Client: The target is the rhodanese-like domain-containing protein from Elioraea tepida.

Target sequence: MVGETPPSVPFATVIGADEVAKLQSDPRRPVFIDVASGDRRTTVPGATWLPGAGICDRDSPRMQARFEERVAALTENDKSRPVVVFCPNRNCWLSYNGAIRLAQAGYTDVRWFRDGTDGWRSSGRPLVRVEPGWTTVQASR

Starting antibody Fv: VH: EVHLLESGGNLVQPGGSLRLSCAASGFTLSSYYMSWVRQAPGKGLEWVSGVRGSGDITDYADAVKGRFTITRDNSKNTLYLQMNSLRAEDTAIYYCAKLGRSIFGFAFDSWGQGTLVTVSS VL: DIQMTQSPSSLSASVGDRVTITCQASQDIYRHLAWYQQKPGKAPELRIYDATSLQTGVPSRFSGSGSGTDFTFTISSLQPEDIATYYCQQVANFVLTFGPGTKVDIK

Structure prediction before any mutation:
């Protein structure tokens, strides 16, 4: 997948940096998930980084199961908690795929931060270093 | 063994009210996006309203906003449609539908048999 | 709202014919499109999801193609039991719009 992502994604609300910032103090305790690929990452403060979660493989039930398991832990099995998903920018399909996986897992309040960490930085807000929130699966032999 | 059974369709006067029910079995209703879809006699399918999972996040077609309310009772595994200020153009078969989830996408994979609402003087 | 159109509005074909129905969305919906079959007097039944994926139990003569705004539903060899109205539906947002339908009859 290349080029700009579509302006909408199934069963997720598209949000910008200002709403992400408001959600950081929301009493529902939203979960923030960065699905960008790579070995190193700076991200929205308080986000969990799940590299590989946004890689779309239509026949990857192992990745979907791992993603669901990790998000269930982050949300304490509450499918109604807001979940914000993002990657670097609006050309990044990883967060588009991540939003679909969240909706497929039954989360009812999925928020897609389409402009991603580039949009966050452009809004004048800091990024922080983060370690991977899981181990990558392709080395599992 | 998913099963959806609509009830409550009736003849009502314009301006009247009616509540439809959809009894669900074989799945936990609060885990799925549920919808009402209607079909006027001789016409196509028209999406009416939806409610997400365990929350009260609802969406409505413009034609019914402010008049119809979708709710559910998770303890009874039952979906409702409260229809107020009914008009002749609301005359239709009303279907209850469940949005299926797979790793490949979303679609209404289970439908009830429908219940007929007639709005006539 | 995303508007959906379908062509043709109706058609008649012989048993064994290849039948093609098209659907167009008013904006890019990627592959978030489903196809339903509705036989007279019955509830709709899912045939295709995600534009191209065959629902479990659906005969292989049914297929779907396309992405973006232009989509096609094909019956490779029409059978008598395929007499129905066929609807596309976008599932790209929260307002799940149907196309107007295509009625398929046997000559």
């Amino acid at each position: 997948m290349v080029g700009e992502t579509p302006p909408s994604v199934p069963f997720a609300t598209v949000i910008g940096a200002d709403e992400v910032a408001k959600l950081q103090s929301d009493p529902r305790r939203p979960v923030f998930i960065d699905v960008a690929s790579g070995d190193r990452r700076t991200t929205v403060p308080g986000a969990t980084w799940l590299p590989g979660a946004g890689i779309c493989d239509r026949d990857s039930p192992r990745m979907q199961a791992r993603f669901e398991e990790r998000v269930a832990a982050l949300t304490e099995n509450d499918k109604s908690r807001p979940v914000v998903v993002f990657c670097p920018n609006r050309n990044c399909w990883l967060s588009y795929n991540g939003a679909i996986r969240l909706a497929q897992a039954g989360y009812t309040d999925v928020r897609w931060f389409r402009d991603g960490t580039d949009g966050w930085r452009s809004s004048g807000r800091p990024l922080v270093r983060v370690e991977p929130g899981w181990t990558t699966v392709q080395a599992s032999r | 063994e998913v099963h959806l059974l609509e009830s409550g369709g009736n003849l009502v006067q314009p301006g009247g009210s009616l509540r439809l029910s959809c009894a669900a079995s074989g799945f936990t209703l609060s885990s799925y996006y549920m919808s009402w879809v209607r079909q006027a006699p001789g016409k196509g399918l028209e999406w009416v309203s939806g409610v997400r999972g365990s929350g009260d996040i609802t969406d409505y077609a413009d034609a019914v906003k402010g008049r119809f309310t979708i709710t559910r009772d998770n303890s009874k595994n039952t979906l409702y449609l409260q229809m107020n200020s009914l008009r002749a153009e609301d005359t239709a078969i009303y279907y209850c539908a469940k949005l299926g989830r797979s790793i490949f996408g979303f679609a209404f994979d289970s439908w009830g048999q429908g219940t007929l609402v007639t709005v006539s003087s | 709202d995303i508007q959906m159109t379908q062509s043709p509005s109706s058609l008649s074909a012989s048993v064994g014919d290849r039948v093609t129905i098209t659907c167009q969305a008013s904006q890019d919906i990627y592959r978030h499109l489903a196809w339903y079959q509705q036989k007279p007097g019955k509830a709709p039944e899912l045939r295709i999801y995600d534009a191209t994926s065959l629902q479990t139990g659906v005969p292989s003569r049914f297929s779907g193609s396309g992405s973006g705004t232009d989509f096609t539903f094909t019956i490779s060899s029409l059978q008598p039991e395929d007499i129905a109205t066929y609807y596309c539906q976008q599932v790209a947002n929260f307002v799940l719009t149907f196309g107007p339908g295509t009625k398929v009859d046997i000559k």

Consultant: All structures and binding effects here are computed predictions, with nothing measured.

Client: Numbering each chain sequentially, what does light-chain A92H do?

Consultant: This CDR-L3 alanine grazes target S8, V9 and P10. The substitution is predicted to be deleterious. No reliable bound structure emerges, but a ring may be too bulky so near the target.

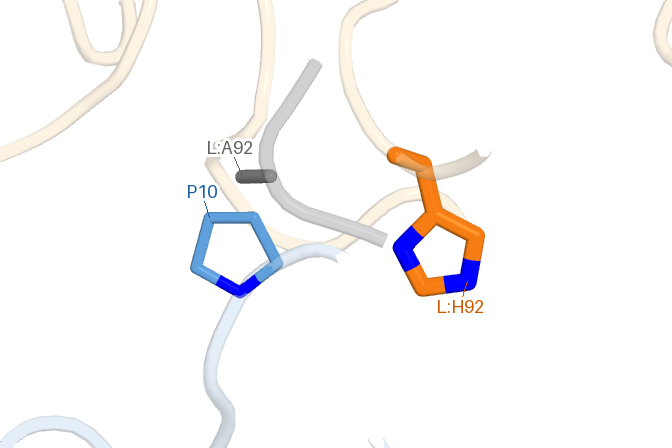
Light-chain A92H beside target P10, with the old side chain gray, the new one orange and the target blue. In every panel, a dashed line is a polar contact in that particular model; the text goes by what most predictions agree on, which may be fewer bonds.

Client: What about heavy-chain F104H?

Consultant: The phenylalanine, in CDR-H3, rests against target D59. Predicted affinity decreases. Histidine might seem a natural partner for aspartate, but its placement is uncertain, and no such pairing is established.

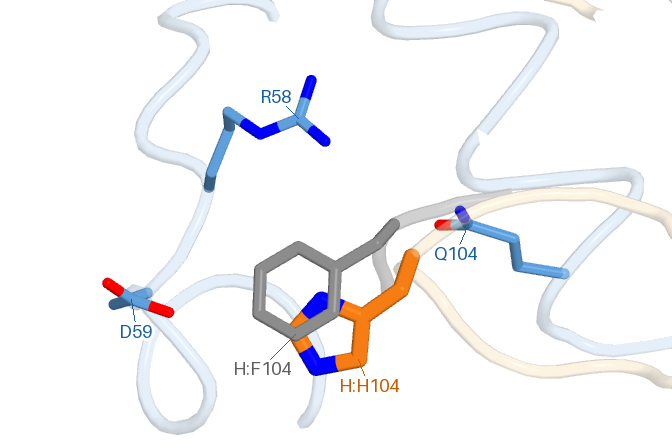
Heavy-chain F104H, overlaid on the reference pose, with target R58, D59 and Q104.

Client: And light-chain N93I?

Consultant: This CDR-L3 asparagine only brushes target F11. The variant is predicted to bind more weakly. Its contacts are unresolved, though a branched, nonpolar side chain may suit the loop's shape less well.

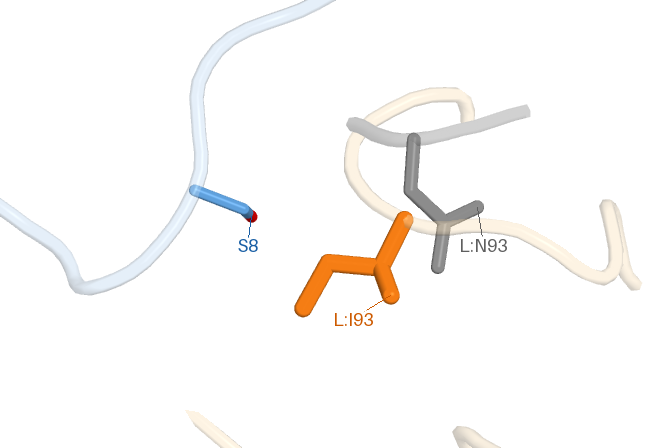
Light-chain N93I on the reference pose, with target S8.

Client: How does heavy-chain F104Y fare with light-chain H32M and F94Y?

Consultant: Heavy-chain F104 lies against target D59. Light-chain H32, in CDR-L1, contacts target P10 and hydrogen-bonds to Y96, while light-chain F94 covers target F11 and A12. The modelled interface deteriorates, leaving no dependable pose. Methionine would probably forfeit the hydrogen bond, but its effect is not isolated.

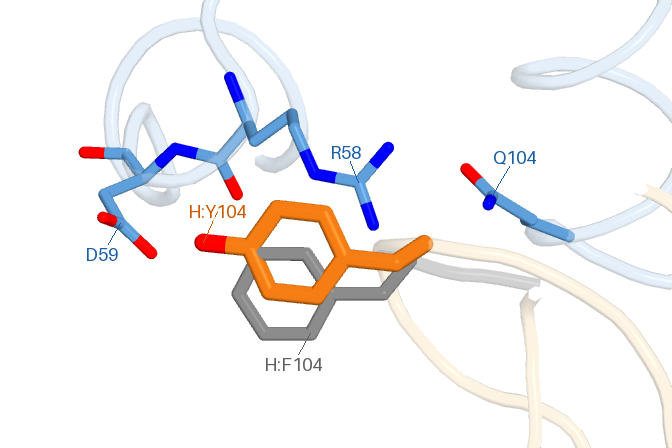
Heavy-chain F104Y on the reference pose, with target R58, D59 and Q104.

Client: What happens with heavy-chain R52Y plus light-chain Q27L and F94V?

Consultant: Heavy-chain R52, in CDR-H2, hydrogen-bonds to the backbone of target T108. Light-chain Q27, in CDR-L1, skims target P7 and S8, and light-chain F94 meets target F11 and A12. This combination is predicted to be deleterious. The geometry is unclear, so losing either arginine's hydrogen bond or the aromatic cover could be responsible.

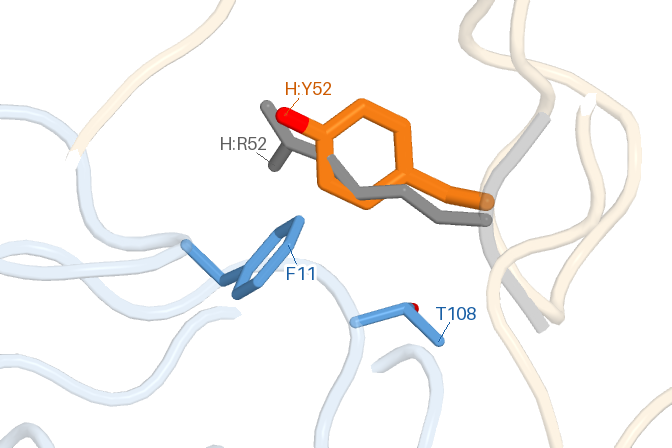
Heavy-chain R52Y on the reference pose, with target F11 and T108.

Client: And heavy-chain G53Q with light-chain A92W and F94I?

Consultant: Heavy-chain G53, in CDR-H2, just reaches target T108. Light-chain A92 sits lightly along target S8 to P10, and light-chain F94 against target F11 and A12. Predicted affinity decreases sharply, and no binding mode is well defined. Crowding by tryptophan would fit the earlier histidine result, though all three substitutions may contribute.

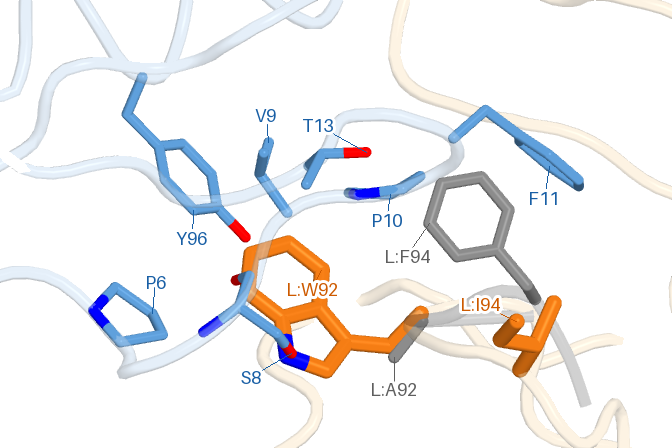
Light-chain A92W and F94I on the reference pose, with target P6, S8, V9, P10, F11, T13 and Y96.

Client: What does light-chain F94Y do alone?

Consultant: The original ring makes nonpolar contact with target F11 and A12. With tyrosine, the antibody is predicted to bind more weakly. The new contacts cannot be assigned, but only a hydroxyl is added, suggesting that this spot tolerates extra polarity or length poorly.

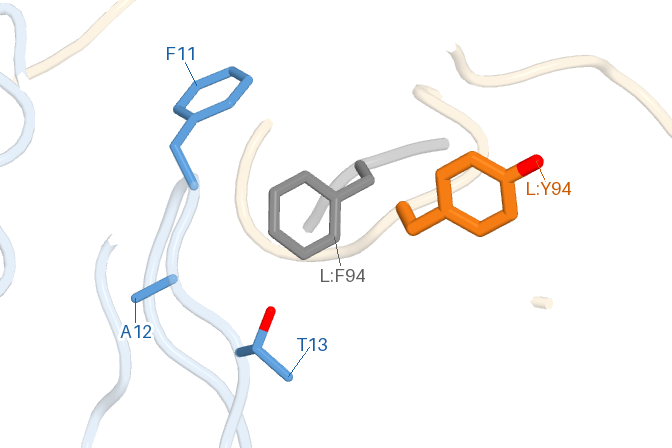
Light-chain F94Y on the reference pose, with target F11, A12 and T13.

Client: How about heavy-chain L99W?

Consultant: This CDR-H3 leucine also presses against target F11. The modelled interface deteriorates. There is no trustworthy pose, but tryptophan may overfill the space among the antibody side chains surrounding that ring.

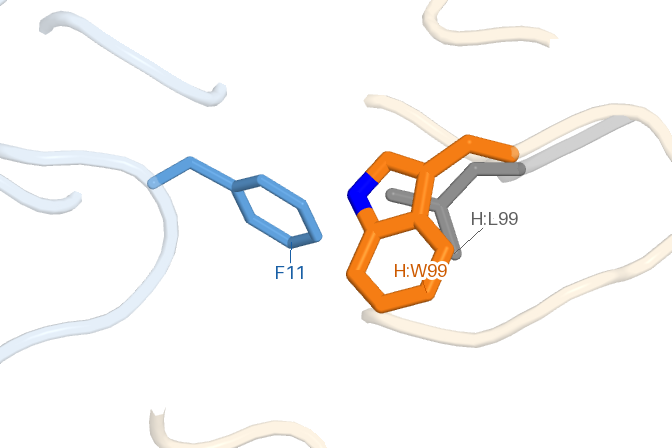
Heavy-chain L99W on the reference pose, with target F11.

Client: What of heavy-chain S102R and F104V with light-chain F94T?

Consultant: Heavy-chain S102, in CDR-H3, hydrogen-bonds through its backbone to target Q104. Heavy-chain F104 meets target D59, and light-chain F94 meets target F11 and A12. Predicted affinity decreases. The arrangement is unresolved, although small, polar threonine is plausibly a poor replacement for a ring on that hydrophobic patch. The other substitutions may matter too.

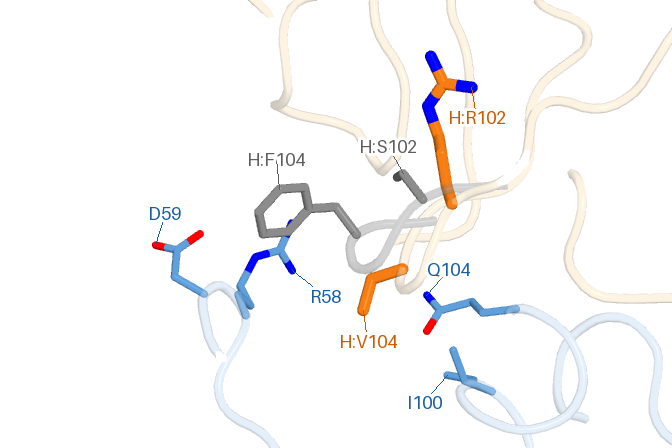
Heavy-chain F104V and S102R on the reference pose, with target R58, D59, I100 and Q104.

Client: And heavy-chain S54L and G55L with light-chain N93F?

Consultant: In CDR-H2, heavy-chain S54 grazes target T108, while heavy-chain G55 has no consistent partner. Light-chain N93 brushes target F11. Together the substitutions are predicted to be deleterious, so the starting design remains the reference. Bulky hydrophobic residues might disturb the loop turns, but there are no reliable contacts to explain the result.

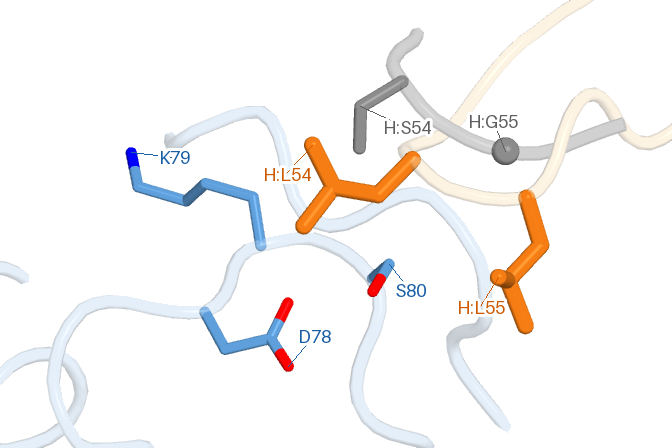
Heavy-chain S54L and G55L on the reference pose, with target D78, K79 and S80.

Client: What about heavy-chain G53L, I103R and F104I?

Consultant: Heavy-chain G53 just reaches target T108. In CDR-H3, heavy-chain I103 rests on target Q64 and hydrogen-bonds through its backbone to target Q104, while heavy-chain F104 contacts target D59. This variant is predicted to bind more tightly and becomes the reference.

The new leucine lightly touches target A103 and G106, the arginine skims target D59 and Q104, and the isoleucine has no persistent contact. Elsewhere, light-chain Q27 settles against target P7, and light-chain Y30 trades target M1 for P6. Arginine may offer some attraction to the aspartate, but these faint contacts do not clearly explain the gain, and no single substitution can take the credit.

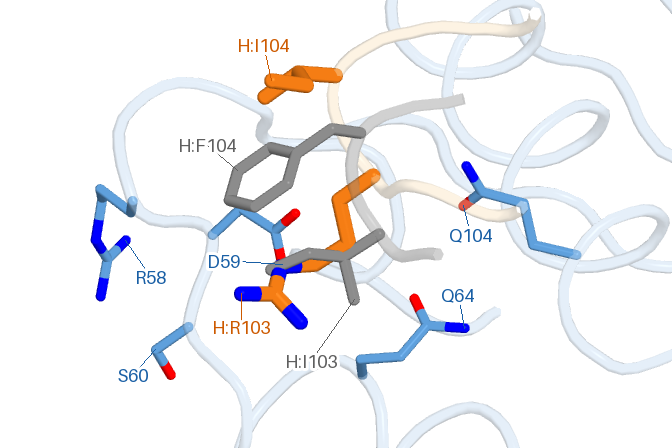
Heavy-chain I103R and F104I with target R58, D59, S60, Q64 and Q104.

Client: How does heavy-chain Y33I fare with light-chain Q27M and N93G?

Consultant: Heavy-chain Y33, in CDR-H1, lies against target F11. Light-chain Q27 rests on target P7, and light-chain N93 now skirts target S8 to F11. The combination is predicted to be neutral and is not carried forward.

Isoleucine keeps the contact with target F11, methionine spans target P6 and P7, and glycine grazes target S8 to P10 and Y96. The pose also shifts. The backbone of heavy-chain G105 gains a hydrogen bond to target Q104, light-chain D28 and Y30 leave target P6 for W93 and M1 respectively, and light-chain H32 loses its packing against target P10. Gains and losses may simply cancel.

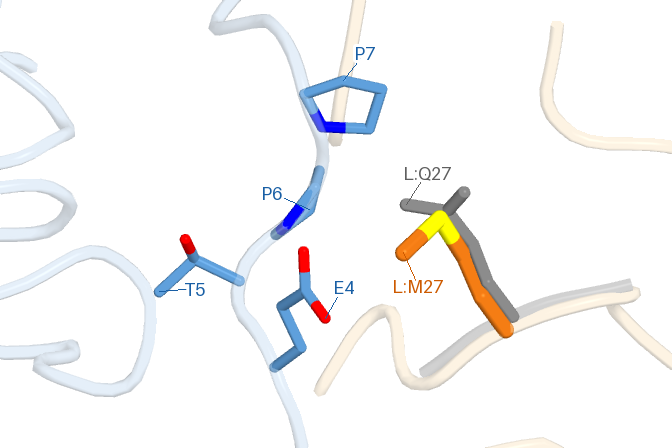
Light-chain Q27M with target E4, T5, P6 and P7, the reference antibody overlaid on the variant's pose.

Client: What does heavy-chain L99V do?

Consultant: The leucine sits against target F11. Predicted affinity increases, and this variant becomes the reference. Valine preserves that contact, while heavy-chain L53 gains packing against target T108 and light-chain Y30 loses it against target P6. A shorter hydrophobic side chain may let the heavy chain seat more comfortably.

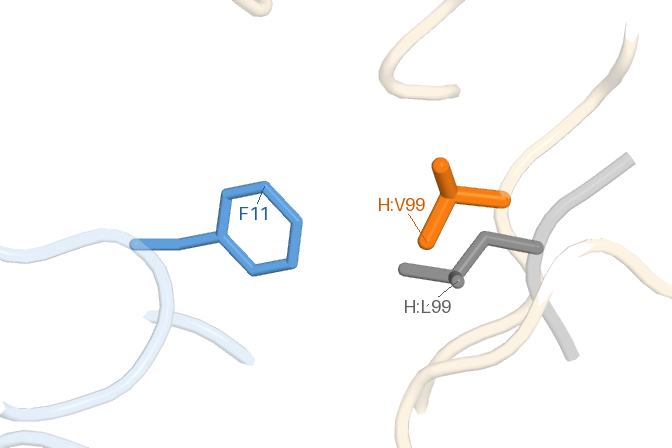
Heavy-chain L99V beside target F11.

Client: And heavy-chain V99W?

Consultant: Here the substitution replaces the valine touching target F11. The variant is predicted to bind much more weakly, so valine stays. No convincing pose emerges, but valine ahead of leucine, and leucine ahead of tryptophan, suggests limited room.

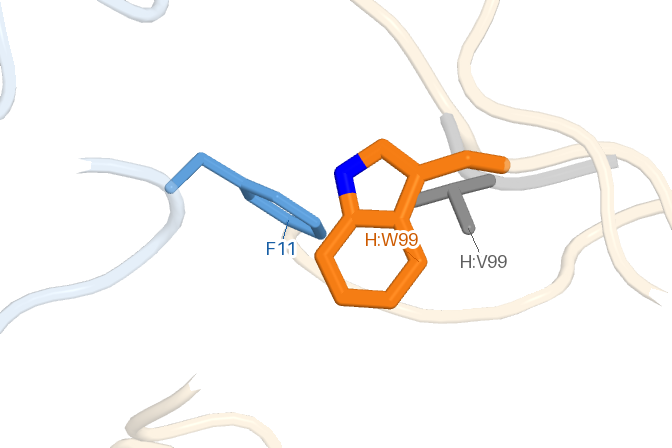
Heavy-chain V99W on the reference pose, with target F11.

Client: Which design is best overall?

Consultant: The one carrying heavy-chain G53L, L99V, I103R and F104I, with the light chain unchanged. It is predicted to bind far more tightly than the start, with moderate confidence in the modelled interface.

Final sequence: VH: EVHLLESGGNLVQPGGSLRLSCAASGFTLSSYYMSWVRQAPGKGLEWVSGVRLSGDITDYADAVKGRFTITRDNSKNTLYLQMNSLRAEDTAIYYCAKVGRSRIGFAFDSWGQGTLVTVSS VL: DIQMTQSPSSLSASVGDRVTITCQASQDIYRHLAWYQQKPGKAPELRIYDATSLQTGVPSRFSGSGSGTDFTFTISSLQPEDIATYYCQQVANFVLTFGPGTKVDIK

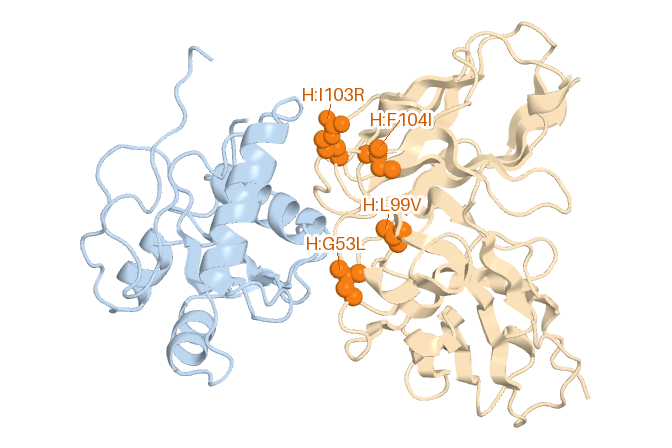
The whole final complex, with the target pale blue, the antibody pale orange and the substituted side chains as orange spheres.

Client: What does this target want from a binder?

Consultant: The predictions favor a snug hydrophobic surround for target F11, formed by heavy-chain Y33, V99 and F106 and light-chain F94 and L96. Single substitutions give the clearest guidance: compact valine at heavy-chain 99, and phenylalanine over tyrosine at light-chain 94.

Hydrogen bonds flank this core. Heavy-chain R101 and the backbone of heavy-chain S102 engage target Q104, light-chain H32 engages target Y96, and the backbone of small light-chain A92 engages target S8 and V9. At the edges, heavy-chain L53 covers target G106 and T108, while light-chain Q27, D28 and Y30 meet target P7, P6, M1 and W93. Light-chain R31 lies against target R58, a possible charge repulsion that no variant tests.

Leucine, arginine and isoleucine at heavy-chain 53, 103 and 104 are supported only as a set. The predictions favor avoiding tryptophan at heavy-chain 99, histidine at heavy-chain 104, rings at light-chain 92 and bulky hydrophobic residues at light-chain 93.